# Recognition of a DUF4388 domain by a helical minibinder

The site on this DUF4388 domain-containing protein, from an Acidobacteriota bacterium, posed a mixed chemical problem. Hydrophobic side chains lay on its helices, with amides and charged groups close by. A partner had to cover the nonpolar surface without depriving the polar groups of hydrogen bonds.

Target sequence: MIFNTTRDKSPQKIRTDVTFAGNLAYVSIFDAVQTIENSRMTGLLIVRSKLHLASVSFNEGTIVDAEANSHNGIKAFREIIEVNSGTFKFTNSETEFAVVISITSNMNFLFDVLTELDNERAKKQGLRNLKDEDF

Starting binder, 82 residues: EELNPAELRQLKSRARFQLRFVKQNVRDPEKRARYARRIEAALARLNSEDVTQEDLETARREFRKLLRRVKRVQKREAAAAQ

The binder met the site with helices 1 and 3. They faced the target's hydrophobic F30, M107, L110, F111 and L114, along with the polar Q34, N108, D112, D118 and R121. Each trial edited the baseline, meaning the best design so far, and was compared with it. Structures and outcomes alike were computed: prediction, not assay, decided every verdict.

Trial 1. Q10N+F17Y, both in helix 1, was predicted to be a heavy loser for binding. The binder's Q10 had hydrogen-bonded to the backbone of target I81 and E82, whereas the shorter N10 only touched N84. Y17 kept most of the hydrophobic neighbors of F17 but lost target L114. Shorter reach or a hydroxyl in nonpolar surroundings could each have been responsible.

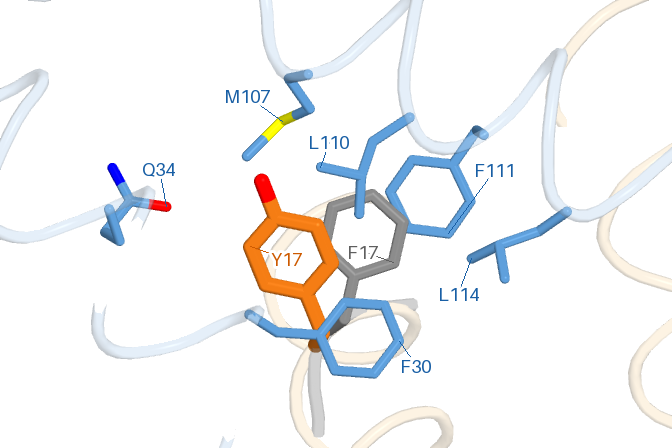
F17Y near target F30, M107, L110, F111 and L114, with the old side chain gray, the new one orange and target residues blue. Throughout, dashed lines are the polar contacts of just the one model drawn; only those that persist from model to model count as bonds in the text.

Trial 2. With R20F+L67I built in, the target was expected to find the binder a looser partner. On helix 1, R20 gave up its hydrogen bond to target Q34, and F20 rested on M107 instead. On helix 3, I67 touched target F111, L114 and T115 just as leucine had. The missing bond was the visible cost, though the branching of isoleucine may also have mattered.

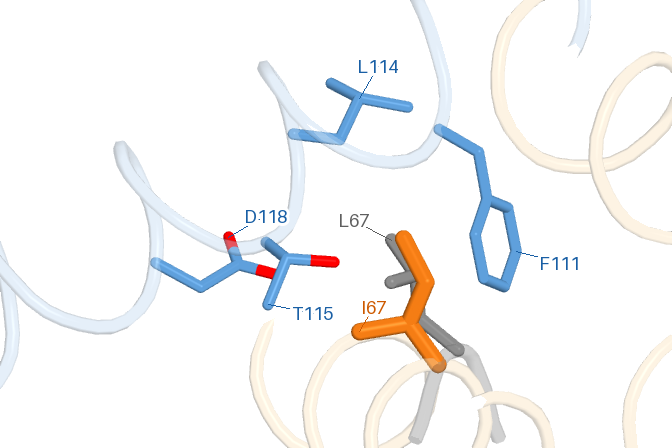
L67I beside target F111, L114, T115 and D118.

Trial 3. Swapping in L67W+K71L left a far weaker binder in the prediction. W67 held target F111 but lost L114 and T115, while L71 could not keep the lysine's salt bridge to D112. Across the interface, the binder's F17 also left L114. The bulky indole may have disturbed the fit of both helices, but its effect was not separated from the lost charge.

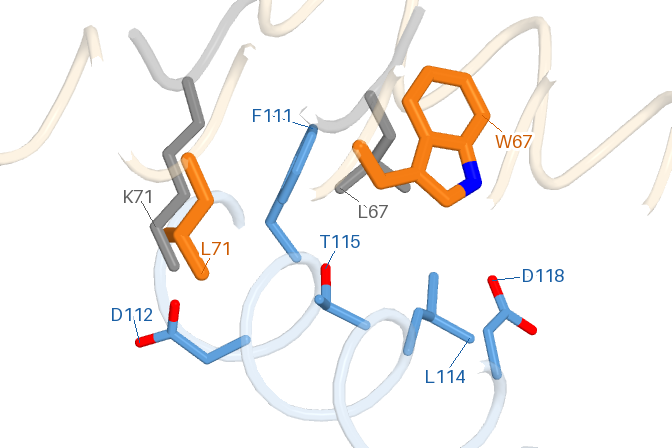
L67W+K71L near target F111, D112, L114 and T115.

Trial 4. R60W+R64K, on helix 3, was predicted to be neutral for binding. W60 still lay against target R121 and removed a close pairing of like charges. K64 stayed on D118 but lacked the arginine's hydrogen bond to N119, and the salt bridge from binder E57 to R121 disappeared. Either gains and losses canceled or these contacts mattered little.

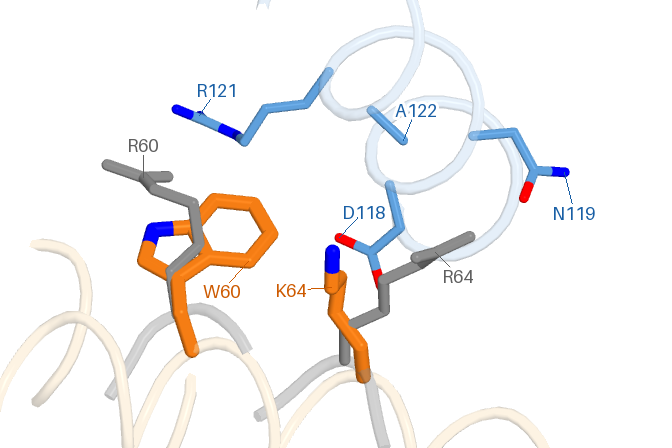
R60W+R64K beside target D118, N119, R121 and A122.

Trial 5. With Q18Y in helix 1, the target was predicted to gain a tighter partner. Q18 had made no lasting contact. Tyrosine lay against target L114 and hydrogen-bonded to D118, its ring and hydroxyl apparently suiting the border between nonpolar and acidic surface. Binder L67 came off L114, and R68 gained a salt bridge to target D132. Q18Y entered the baseline.

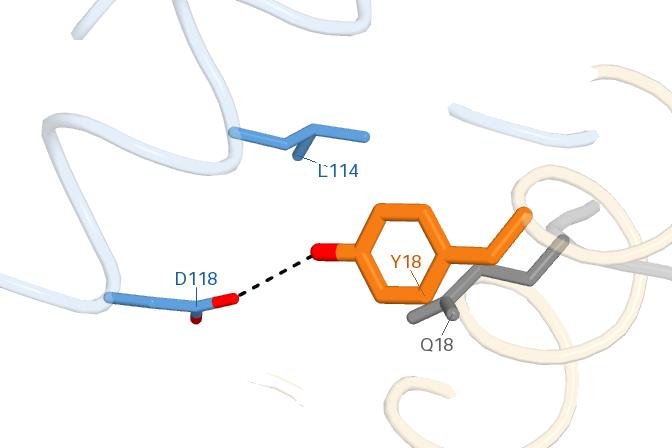
Q18Y with target L114 and D118.

Trial 6. Introducing F21Q into helix 1 made the binder much weaker in the model. F21 had covered target M107, N108 and F111. Glutamine missed N108, and the hydrogen bond from binder Q74 to that residue went too. A flexible, polar amide was probably a poor substitute for a flat ring against M107 and F111.

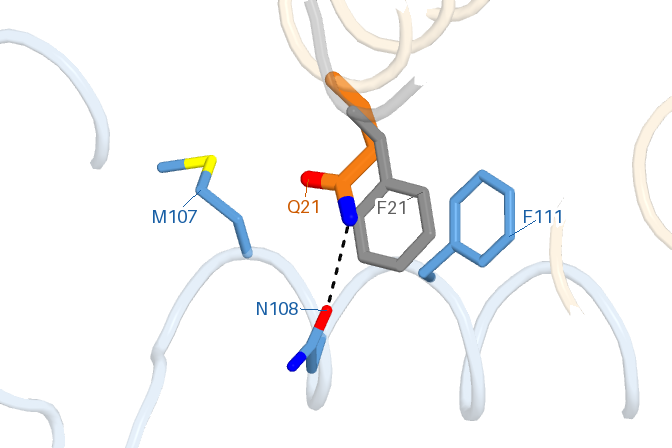
F21Q facing target M107, N108 and F111.

Trial 7. Q10H+Y18H came out neutral for predicted binding. H10 preserved the hydrogen bond to the backbone of target I81 and the contact with N84, and added packing against F30 and E82. H18, however, only grazed L114 and lost the bond to D118. A gain at position 10 may have offset a loss at 18. The baseline kept Q10 and Y18.

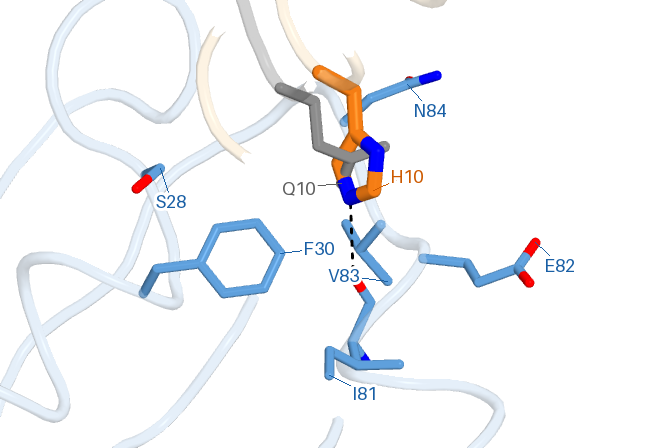
Q10H among target F30, I81, E82 and N84.

Trial 8. With A6N in helix 1, the target was expected to find an essentially unchanged partner. Alanine and asparagine each just brushed target N84, so the added amide found no evident use. The distant salt bridge from binder R68 to target D132 vanished without apparent cost.

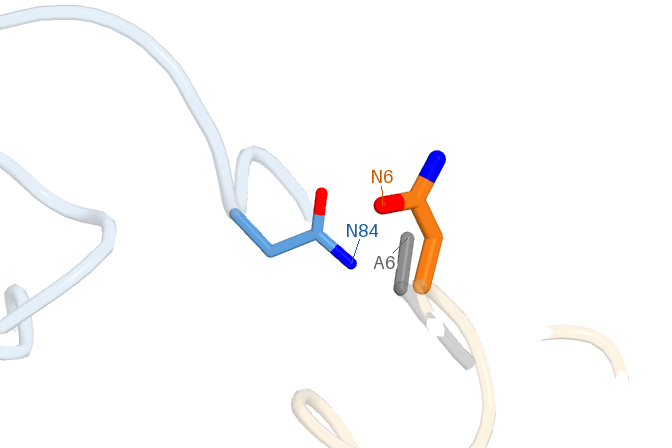
A6N near target N84, with the old binder laid onto the new pose.

Trial 9. Swapping in K65E+Q74M on helix 3 left about as good a binder, by prediction. K65 had rested on target L130 and F135, but E65 found no stable contact. M74 merely skimmed N108, to which glutamine had hydrogen-bonded. Neither original interaction seemed essential.

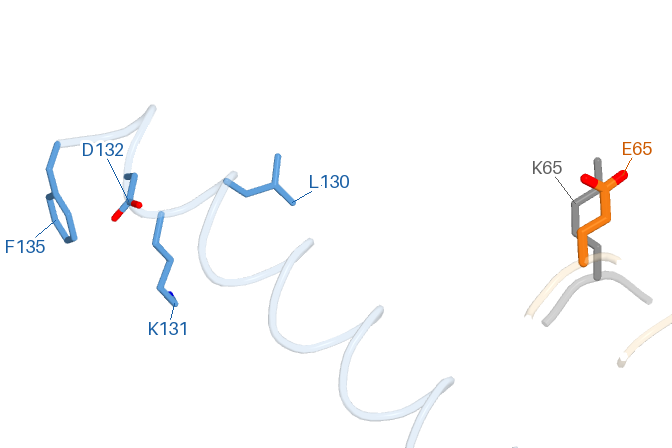
K65E near target L130, D132 and F135.

Trial 10. F21L was a predicted loser for binding. Leucine stayed on target M107 and F111 but did not reach N108, and binder L67 slipped off T115. Hydrophobicity alone was evidently insufficient at position 21, where the breadth of the phenyl ring probably counted.

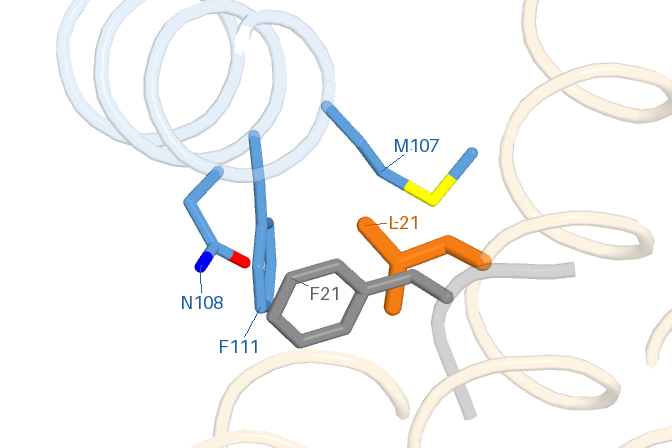
F21L against target M107, N108 and F111.

Trial 11. Given L67I+V70T, the target had a looser partner in the model. I67 still touched target F111 and T115, and T70, like valine, touched F111, so the contacts did not explain the decline. A hydroxyl beside an aromatic ring might have been unfavorable, as might a β-branched residue replacing leucine in a helix.

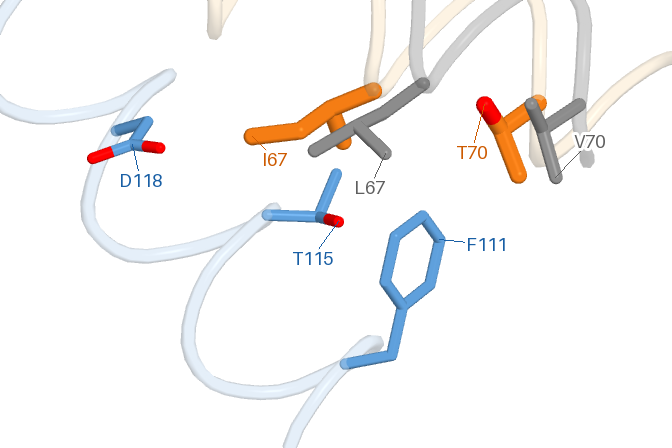
L67I+V70T beside target F111 and T115.

Trial 12. Placing E7I+F17P in helix 1 gave a far weaker predicted binder. The complex could not be modelled reliably, so the new contacts were unknown. E7 had formed a salt bridge with target R121, and F17 had sat amid F30, M107, L110, F111 and L114. Proline, which removed that ring and lacks the backbone NH a helix needs, was the likelier cause, though it was not tested alone.

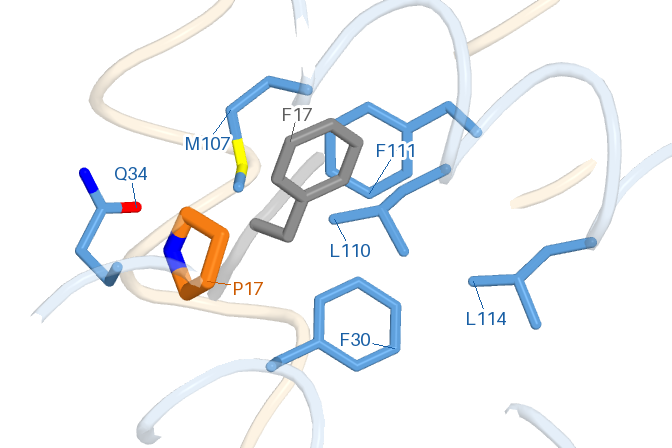
F17P with target F30, M107, L110, F111 and L114.

Trial 13. R68Q, on helix 3, was neutral for computed binding. The salt bridge to target D132 gave way to glancing contacts with N119, L130 and D132, while binder R20 picked up a salt bridge to D31. The pairing with D132, in a target loop, again appeared dispensable.

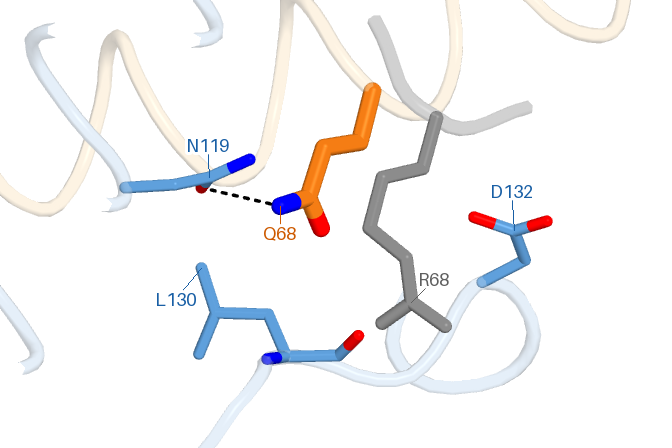
R68Q near target N119, L130 and D132.

Trial 14. With F21W installed, the target was predicted to find a much looser partner. Tryptophan retained target M107 and F111 and hydrogen-bonded to N108, while binder V70 lost touch with F111. These contacts hardly accounted for so large a decline. The indole may simply have been too big for a space that fitted phenylalanine.

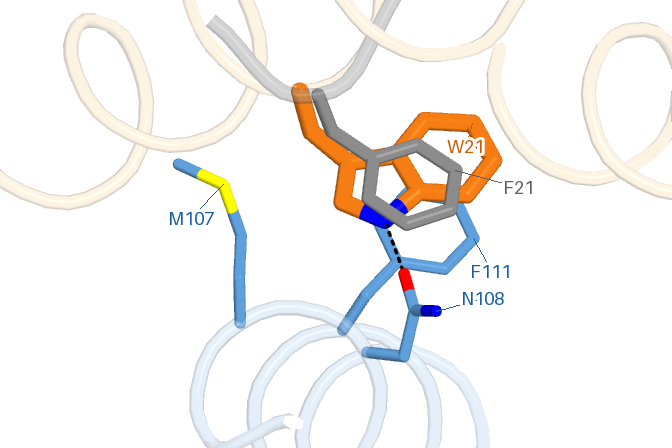
F21W beside target M107, N108 and F111.

Trial 15. Swapping in R61N on helix 3 left predicted binding about equally good. Arginine had leaned on target L130, whereas the shorter asparagine made no persistent contact. This loop residue seemed to offer the binder little.

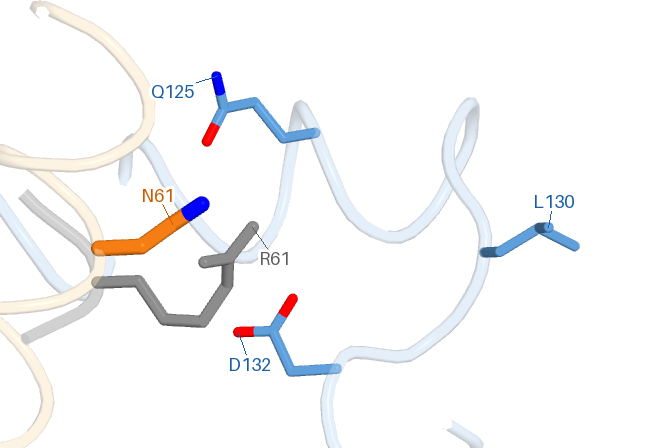
R61N near target Q125, L130 and D132.

Trial 16. Q10H+R14K was a predicted winner for binding. H10 again added target F30 and E82 while keeping the bond to the I81 backbone. Further along helix 1, K14 preserved the arginine's contact with L114 and its salt bridge to D118, and also reached F30. Binder Y18 settled onto F111. Fuller coverage of the hydrophobic surface plausibly helped, but neither edit could take sole credit. Both joined the baseline.

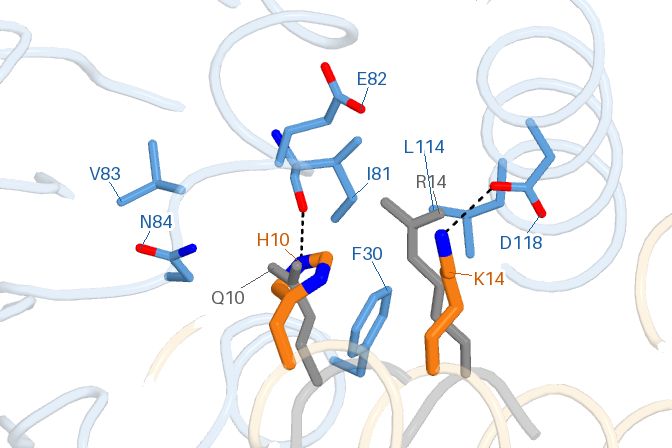
Q10H+R14K among target F30, I81, E82, N84, L114 and D118.

Trial 17. With F21M, the target was expected to meet a looser partner. Methionine touched target M107 and F111 but not N108, and binder Q74 lost its hydrogen bond there. Like leucine, it presumably supplied nonpolar surface without the shape of the ring.

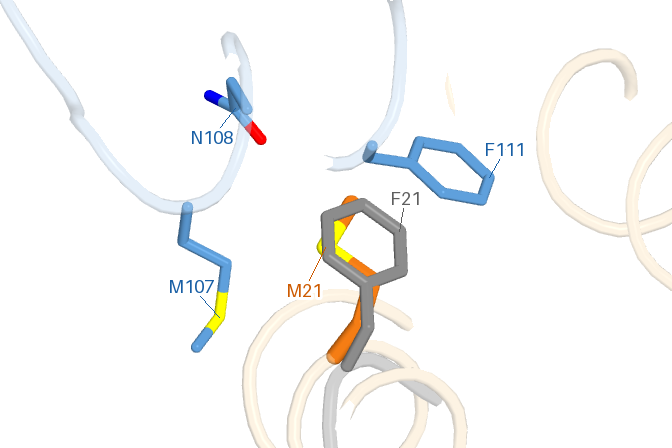
F21M facing target M107, N108 and F111.

Trial 18. Swapping in L67M made a stronger binder in the prediction. Methionine touched target F111 and T115, as leucine had, and the only new contact was between binder Y18 and T115. An unbranched, flexible chain may have fitted beside the tyrosine more easily, although the contacts gave only a hint of this. L67M was carried forward.

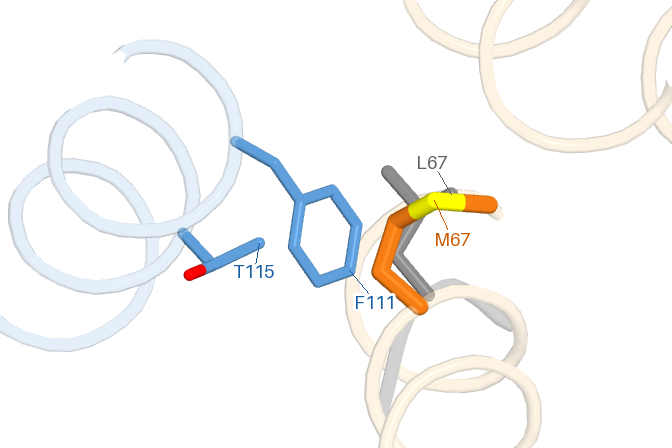
L67M against target F111 and T115.

Trial 19. R68I was predicted to be neutral for binding. R68 by now only grazed target D132, and isoleucine made no lasting contact. Binder R64 exchanged packing against N119 for a hydrogen bond to it. As with R68Q, the charge seemed unnecessary, and the baseline stood.

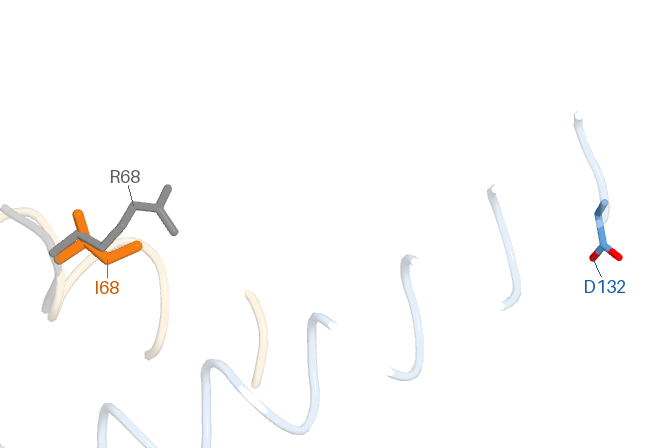
R68I near target D132.

The best design overall was that of trial 18, carrying Q10H+R14K+Q18Y+L67M. Its interface was modelled with confidence, and it was predicted to bind far better than the starting design.

Final sequence: EELNPAELRHLKSKARFYLRFVKQNVRDPEKRARYARRIEAALARLNSEDVTQEDLETARREFRKLMRRVKRVQKREAAAAQ

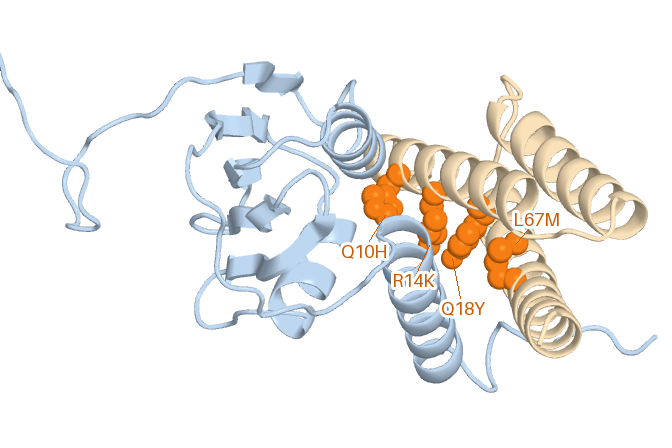
The whole final complex, with the target pale blue, the binder pale orange and side chains that differ from the start as orange spheres.

The predictions favored close, well-shaped coverage of the target's hydrophobic surface, centered on F111. Binder position 21 called for phenylalanine, which outperformed glutamine, leucine, methionine and tryptophan. F17 was best left in place against M107, L110, F111 and L114, although it was only replaced alongside other edits. Position 67 favored flexible methionine, with nonpolar V70 nearby.

Around that core, the predictions favored binder side chains that combined packing with a polar bond: tyrosine at 18 and lysine at 14, both spanning target L114 and D118, and histidine at 10, touching F30 and bonding to the I81 backbone. The histidine and lysine were supported as a pair. Binder positions 6, 60, 61, 64, 65, 68 and 74 tolerated the changes tried and offered no clear gain.

The changes to avoid, on these predictions, were proline within helix 1 and larger, smaller or more polar replacements for F21. Evidence from paired edits also argued against bulk or β-branching at 67, hydroxyls at 17 and 70, a shorter amide at 10, and giving up the charged side chains at 20 and 71.